Researcher: The target is HycA, the formate hydrogenlyase regulatory protein of Raoultella terrigena, and the binder is an antibody Fv.

Target sequence: MNNNTDLDTQAALIYQRKVHMDKLWNTYTMDLIQTITASERRYHHQVIPYQQNRLVVKLFGKINIEIVREECFGPIQIAYHVYPQDFASAAVPPSSIDRHGMLDGTTPVGDRQQVFAHYLTKLRLIYDRIIEVSFADEQP

Starting design: VH: EVQLVESGGGLVQPGGSLRLSCEASEITIRYRRMNWVRQAPGKGLEWVSIIYYSEYTDYADSVKGRFTISRDNSKNTMYLQMNSLRAEDTAVYYCARLAPDGYRLFWGQGTLVTVSS VL: QSVLTQPPSVSAAPGQKVTISCSGSSSNIGKYGVSWYQQLPGTAPKLLIYDNNKRASGIPDRFSGSKSGTSATLGITGLQTGDEADYYCGTYGDSGTRSVFGGGTKLTVL

Computed backbone of the complex, before any changes:
Amino acid sequence: MNNNTDLDTQAALIYQRKVHMDKLWNTYTMDLIQTITASERRYHHQVIPYQQNRLVVKLFGKINIEIVREECFGPIQIAYHVYPQDFASAAVPPSSIDRHGMLDGTTPVGDRQQVFAHYLTKLRLIYDRIIEVSFADEQP
Amino acid sequence: EVQLVESGGGLVQPGGSLRLSCEASEITIRYRRMNWVRQAPGKGLEWVSIIYYSEYTDYADSVKGRFTISRDNSKNTMYLQMNSLRAEDTAVYYCARLAPDGYRLFWGQGTLVTVSS
Amino acid sequence: QSVLTQPPSVSAAPGQKVTISCSGSSSNIGKYGVSWYQQLPGTAPKLLIYDNNKRASGIPDRFSGSKSGTSATLGITGLQTGDEADYYCGTYGDSGTRSVFGGGTKLTVL
């Protein structure tokens, strides 16, 4: 009876899938790091060194957006957390990367320009919030 | 006092088009999220569309592809272009300004759109 | 989209207290603040309460709001005949960009 052989086969398959999804995440984040770094003066955003599964971007030296990988073994789920909380429009929609490397079904993670354009759509919502606060008078 | 005044409602045939306007006074709408919300006769409130400073827009599924929200900041006016109108689009259409906190809607008086043969 | 559930009607006598409930889910009321609007017959909606329990400017303290989990409540004390109106709760849908409203509650003051 070879129960360990079956479990070893399952473990290898799981590990191969994990490595594949980790590579997709790494490609996505490297595309962002490169395009954000190349455009720091244009958009006033800067990557902050951080640990695995999280990319942190500082905006105007004051606001952080954290781009967080939330799922280990399924499609990559991407959450966006903005700090401090009064600049979080809690409304930055989540995104996903499927096993084929497609961000939100339309954007290959290996296409750096499209990945950056996708990131800019998230950034617009945060910048809209900054504008609202910056030009808020005493009138609501 | 801040006011929002809607106009452009009226009677239109199914398949027709109509453009609503919302003119604001004593506030610059450029820096506010602006909404359209509608209310069919005898029914409740239904959110229709929103526009942001950056011109990011979103729409209710029932109107997506037929309605377009826009803004002319030089006239302090928001618009709703309604195409391919249907009977179920019959409603009072309200312009609603969202305060910067994202929780307070301030409403205009509404304009009636009737879609009927 | 009406994912928020309100009773269709409530009634009470002048001077009494009434509460109006608004039930949602973890994806709306559970995530976002709740606002309440009064719509008097033939008029536009008017903000009463925002961010669960804060009164809008000029709203008397006999109007109150609260939230617990995925439900919100509007309370009205000292009922007056002028309070006879439709009341709507409002918040955001899951994405946080789309407003959602309850179906409305007609308050009758008998």

Where is the site?

Modeller: It covers a helix from R124 to F135, the tail running to P140, and a loop around A91. Numbering is sequential along each chain, without any antibody scheme. All structures and binding effects here are predictions, however plausible, and none is measured.

Researcher: The starting design is our reference, the best so far. What do VH R33E and Y53L do?

Modeller: Predicted binding is weaker, and the variant cannot be placed reliably. In CDR-H1, R33 forms a salt bridge with target E132, while Y53 in CDR-H2 rests against target I131. Glutamate would face a like charge, a plausible cause, though the leucine may contribute.

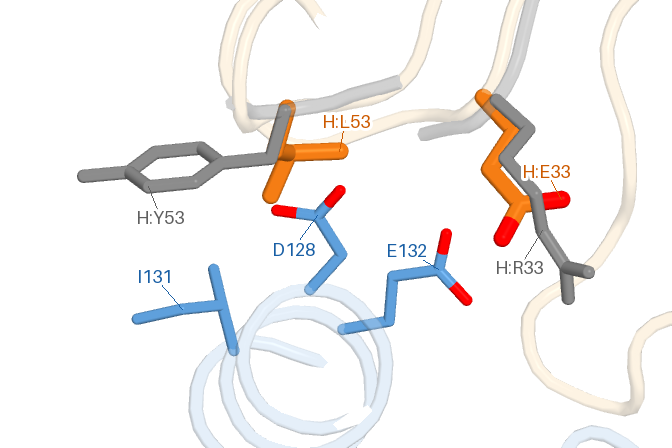
VH R33E and Y53L are overlaid on the reference pose near target D128, I131 and E132, with old side chains gray, new ones orange and target residues blue. Throughout, dashed lines are the polar contacts of just the one model drawn; the text counts only contacts that most of the models share.

Researcher: What about VH I27L with VL S95F and G96I?

Modeller: The combination is predicted to be damaging. VH I27 only grazes target Q139, and the two CDR-L3 residues just brush target A91. The variant's pose is uncertain, and such faint contacts don't explain the loss.

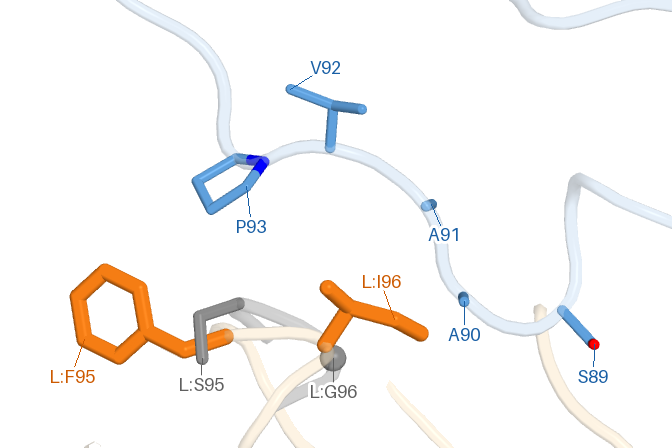
VL S95F and G96I are shown with target residues S89 to P93.

Researcher: And VH Y56Q by itself?

Modeller: It weakens predicted binding and leaves the pose in doubt. This CDR-H2 tyrosine lies against target L125, and a flexible, polar glutamine probably covers a leucine less well than a ring does.

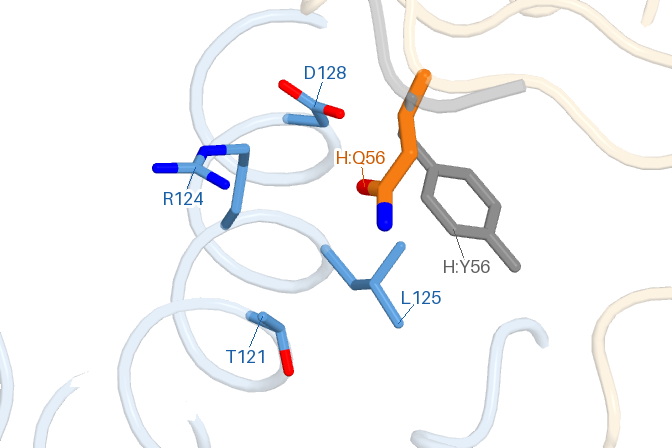
VH Y56Q is shown with target T121, R124, L125 and D128.

Researcher: How does VH S54G fare with VL G96N?

Modeller: Predicted binding is weaker, with no dependable pose. VH S54 hydrogen-bonds to target R124 and D128 through its backbone, and to D128 through its hydroxyl. Glycine lacks that hydroxyl and may loosen the loop, but the VL replacement beside target A91 could share the blame.

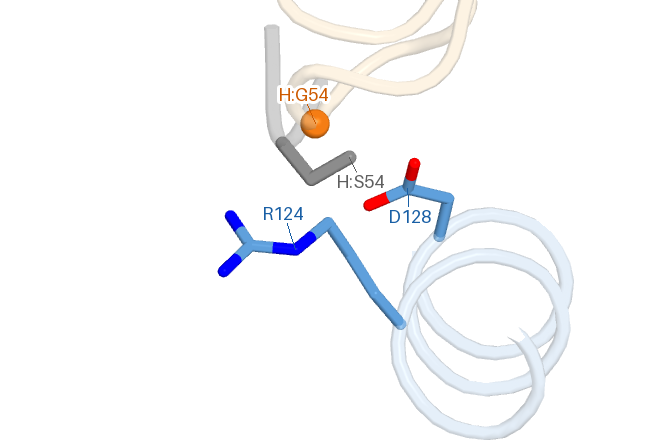
VH S54G is shown with target R124 and D128.

Researcher: What happens with VH Y52I and F106Y?

Modeller: Together they are predicted to be damaging. Y52 in CDR-H2 leans on target L125 and D128, and F106 in CDR-H3 on target P140. Both contacts could be disturbed, but without a trustworthy pose neither replacement can be singled out.

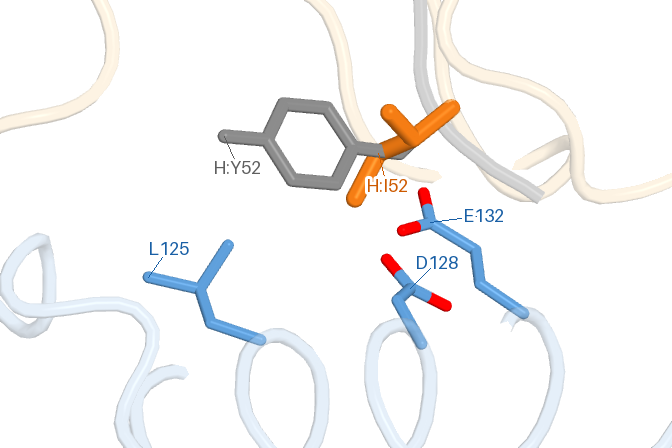
VH Y52I is overlaid on the reference pose near target L125, D128 and E132.

Researcher: Take VH Y31Q with VL Y32M.

Modeller: Weaker binding is predicted, and the arrangement is unresolved. VH Y31 in CDR-H1 covers target I131 and F135, whereas VL Y32 has no lasting contact. Putting an amide on that hydrophobic patch seems the likelier problem.

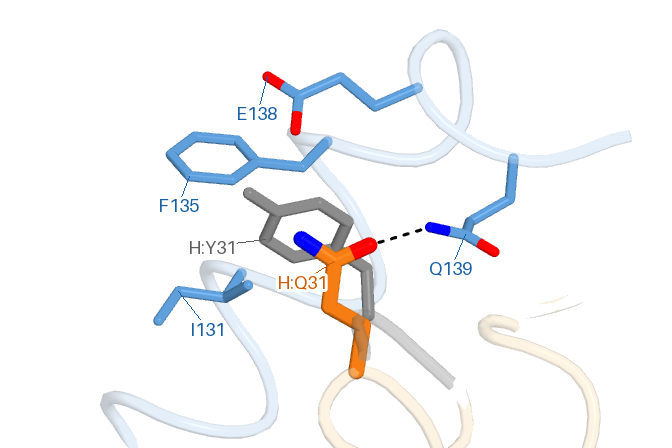
VH Y31Q is shown with target I131, F135, E138 and Q139.

Researcher: Suppose it is VH Y31M, together with VH E55W?

Modeller: That pair is predicted to be damaging, and its pose is unreliable. Methionine is hydrophobic but lacks the flat ring that meets target I131 and F135. E55 hardly reaches target R124, though tryptophan adds bulk and removes a charge there. A need for an aromatic at VH 31 is plausible but unproven.

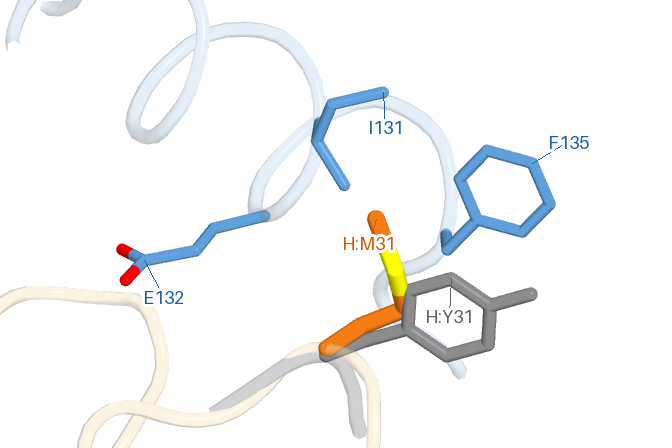
VH Y31M is overlaid on the reference pose near target I131, E132 and F135.

Researcher: What about VH E26D and I27Q with VL G96S?

Modeller: Predicted binding comes out weaker, with no settled pose. VH E26 hydrogen-bonds to target Q139 through its backbone, which aspartate could also do, and the other two positions make only glancing contacts. These contacts offer no clear explanation.

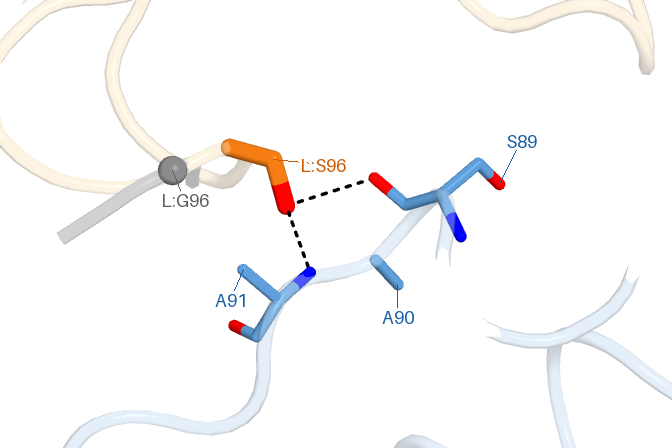
VL G96S is shown with target S89, A90 and A91.

Researcher: And VH R104E alone?

Modeller: The charge reversal is predicted to be damaging and makes the placement uncertain. R104 in CDR-H3 lies against target P140, the last residue of the sequence. A shorter, acidic side chain may lose that contact and be repelled by the terminal carboxylate.

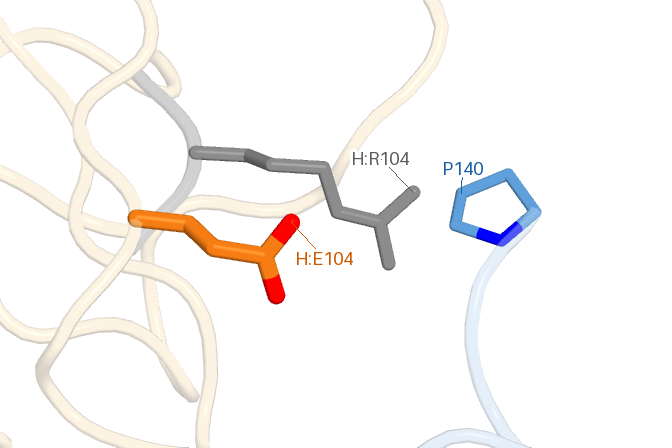
VH R104E is shown with target P140.

Researcher: What does VH Y52S do?

Modeller: It is predicted to be advantageous, and this variant becomes the reference. The tyrosine's contact with target L125 and D128 gives way to a serine hydrogen bond with D128. A small hydroxyl donor suits a carboxylate, which probably explains the gain.

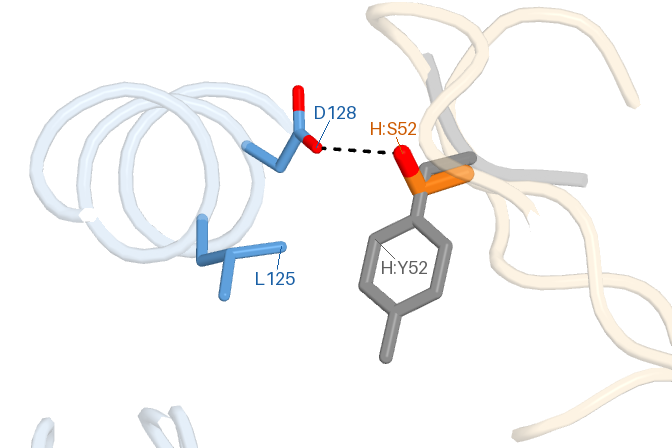
VH Y52S is shown with target L125 and D128.

Researcher: On that reference, how do VH I27Y and S54N fare?

Modeller: Predicted binding is far weaker, and no pose is credible. I27 only skims target Q139, but S54 now bonds to target R124 and D128 through both backbone and side chain. Asparagine may not fit that network, although the tyrosine's part is unknown.

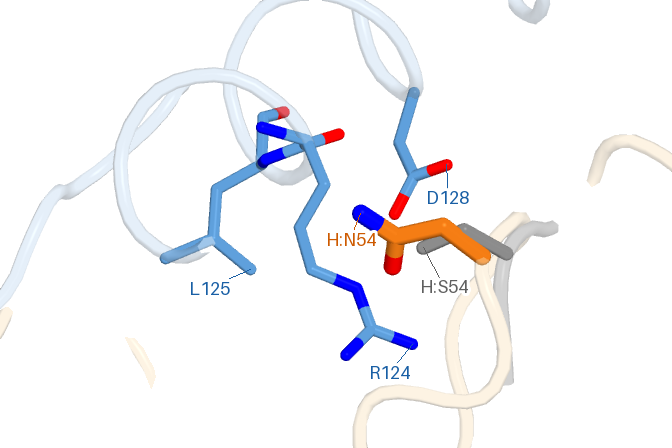
VH S54N is overlaid on the reference pose near target R124, L125 and D128.

Researcher: What about VH I27W with P100A?

Modeller: Stronger binding is predicted, so both replacements enter the reference. W27 reaches across target Q139 and P140, which suggests that a broad ring suits the tail, and VH T28 gains a backbone hydrogen bond to Q139. In CDR-H3, A100 keeps the proline's backbone bond to target R129 but touches A136 instead of E132 and P140. The credit cannot be divided.

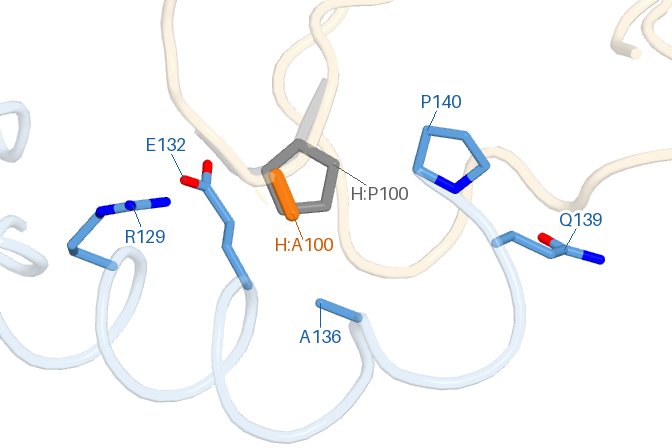
VH P100A is shown with target R129, E132, A136, Q139 and P140.

Researcher: And VH E55R with A100T?

Modeller: This round is predicted to be highly damaging. R55 loses the backbone bond that E55 now makes to target R124, perhaps through charge repulsion. T100 keeps alanine's contacts, yet VH R32 and R97 lose their hydrogen bonds to the backbone of the target's tail. New contacts from VH Y31 to target E138 and VH R33 to target E132 apparently don't compensate.

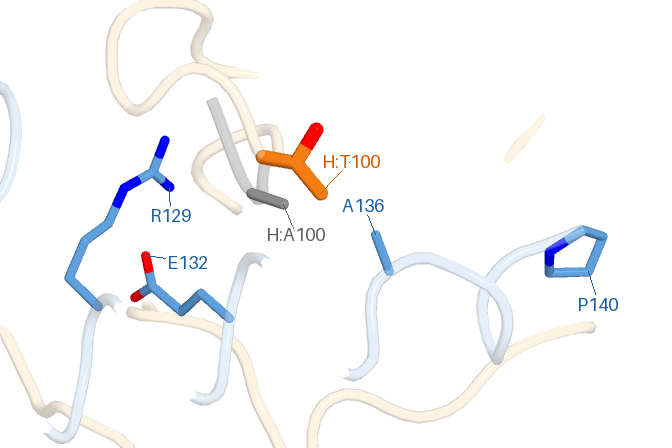
VH A100T is shown with target R129, E132, A136 and P140.

Researcher: How does VH Y56Q behave in the current reference?

Modeller: Predicted binding is weaker here too. Glutamine leaves target L125 for R124, and VH S54 and E55 lose their hydrogen bonds to R124, although VH R32 gains one to the backbone of target A136. The tyrosine seems both to cover the leucine and to position its neighbors.

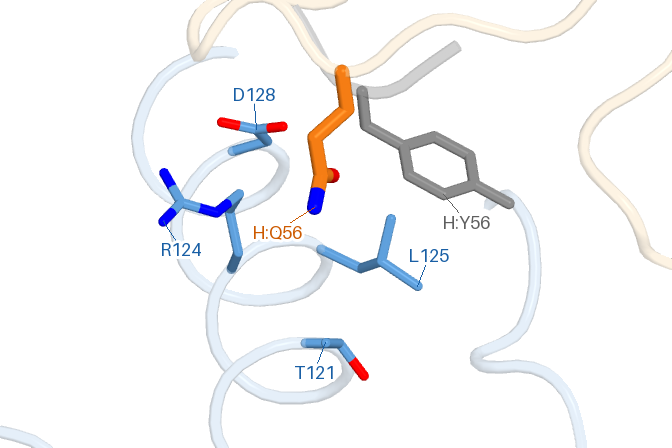
VH Y56Q is shown with target T121, R124, L125 and D128.

Researcher: What comes of VH S52W with VL S95M and T97Y?

Modeller: The set is predicted to be advantageous and becomes the reference. VH W52 gives up serine's bond to target D128 but spans A90, L125 and D128. VL M95 turns a fleeting contact into a backbone-to-backbone bond with target A91, and VL Y97 moves from target P93 to A90 and L125. VH Y53 and Y56 add contacts with target D128 and R124 respectively, while VH E55 loses its bond to R124. Joint coverage of loop and helix probably helps, but no replacement is isolated.

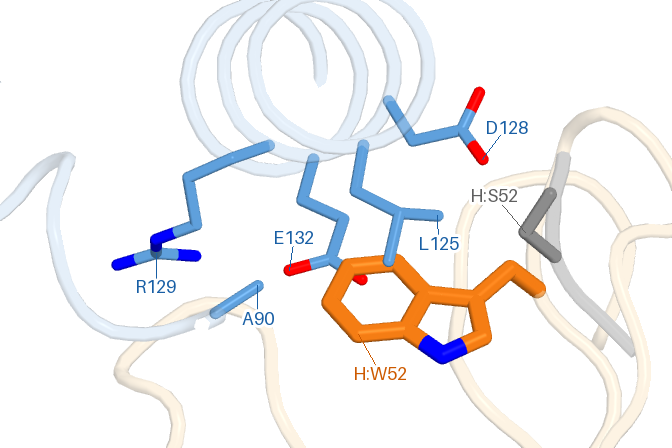
VH S52W is shown with target A90, L125, D128, R129 and E132.

Researcher: Which design is best overall?

Modeller: That one, carrying VH I27W, Y52W and P100A with VL S95M and T97Y. Its predicted binding is far stronger than the starting design's, and its interface is modelled with confidence.

Final design: VH: EVQLVESGGGLVQPGGSLRLSCEASEWTIRYRRMNWVRQAPGKGLEWVSIIWYSEYTDYADSVKGRFTISRDNSKNTMYLQMNSLRAEDTAVYYCARLAADGYRLFWGQGTLVTVSS VL: QSVLTQPPSVSAAPGQKVTISCSGSSSNIGKYGVSWYQQLPGTAPKLLIYDNNKRASGIPDRFSGSKSGTSATLGITGLQTGDEADYYCGTYGDMGYRSVFGGGTKLTVL

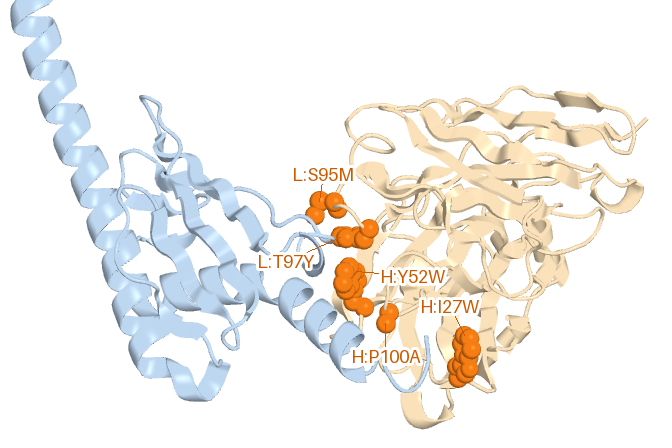
The whole final complex is shown with the target pale blue, the binder pale orange and side chains that differ from the start as orange spheres.

Researcher: So what does this target want from a binder?

Modeller: The predictions favor aromatic cover for its hydrophobic surfaces: VH Y31 on target I131 and F135, VH W27 on the tail, and VH Y56, VH W52 and VL Y97 around target L125. Serine also serves at VH 52, through a hydrogen bond. They favor a small hydroxyl at VH 54 for target R124 and D128, arginine at VH 33 for target E132, and arginines at VH 32, 97 and 104 around the tail. VH A100 and VL M95 contribute backbone bonds to target R129 and A91.

The clearest things to avoid are glutamine at VH 56 and glutamate at VH 104, each predicted to be damaging alone. With less certainty, since these come in combinations, the predictions also discourage replacing VH Y31 or S54, reversing the charge at VH 33 or 55, and putting threonine at VH 100.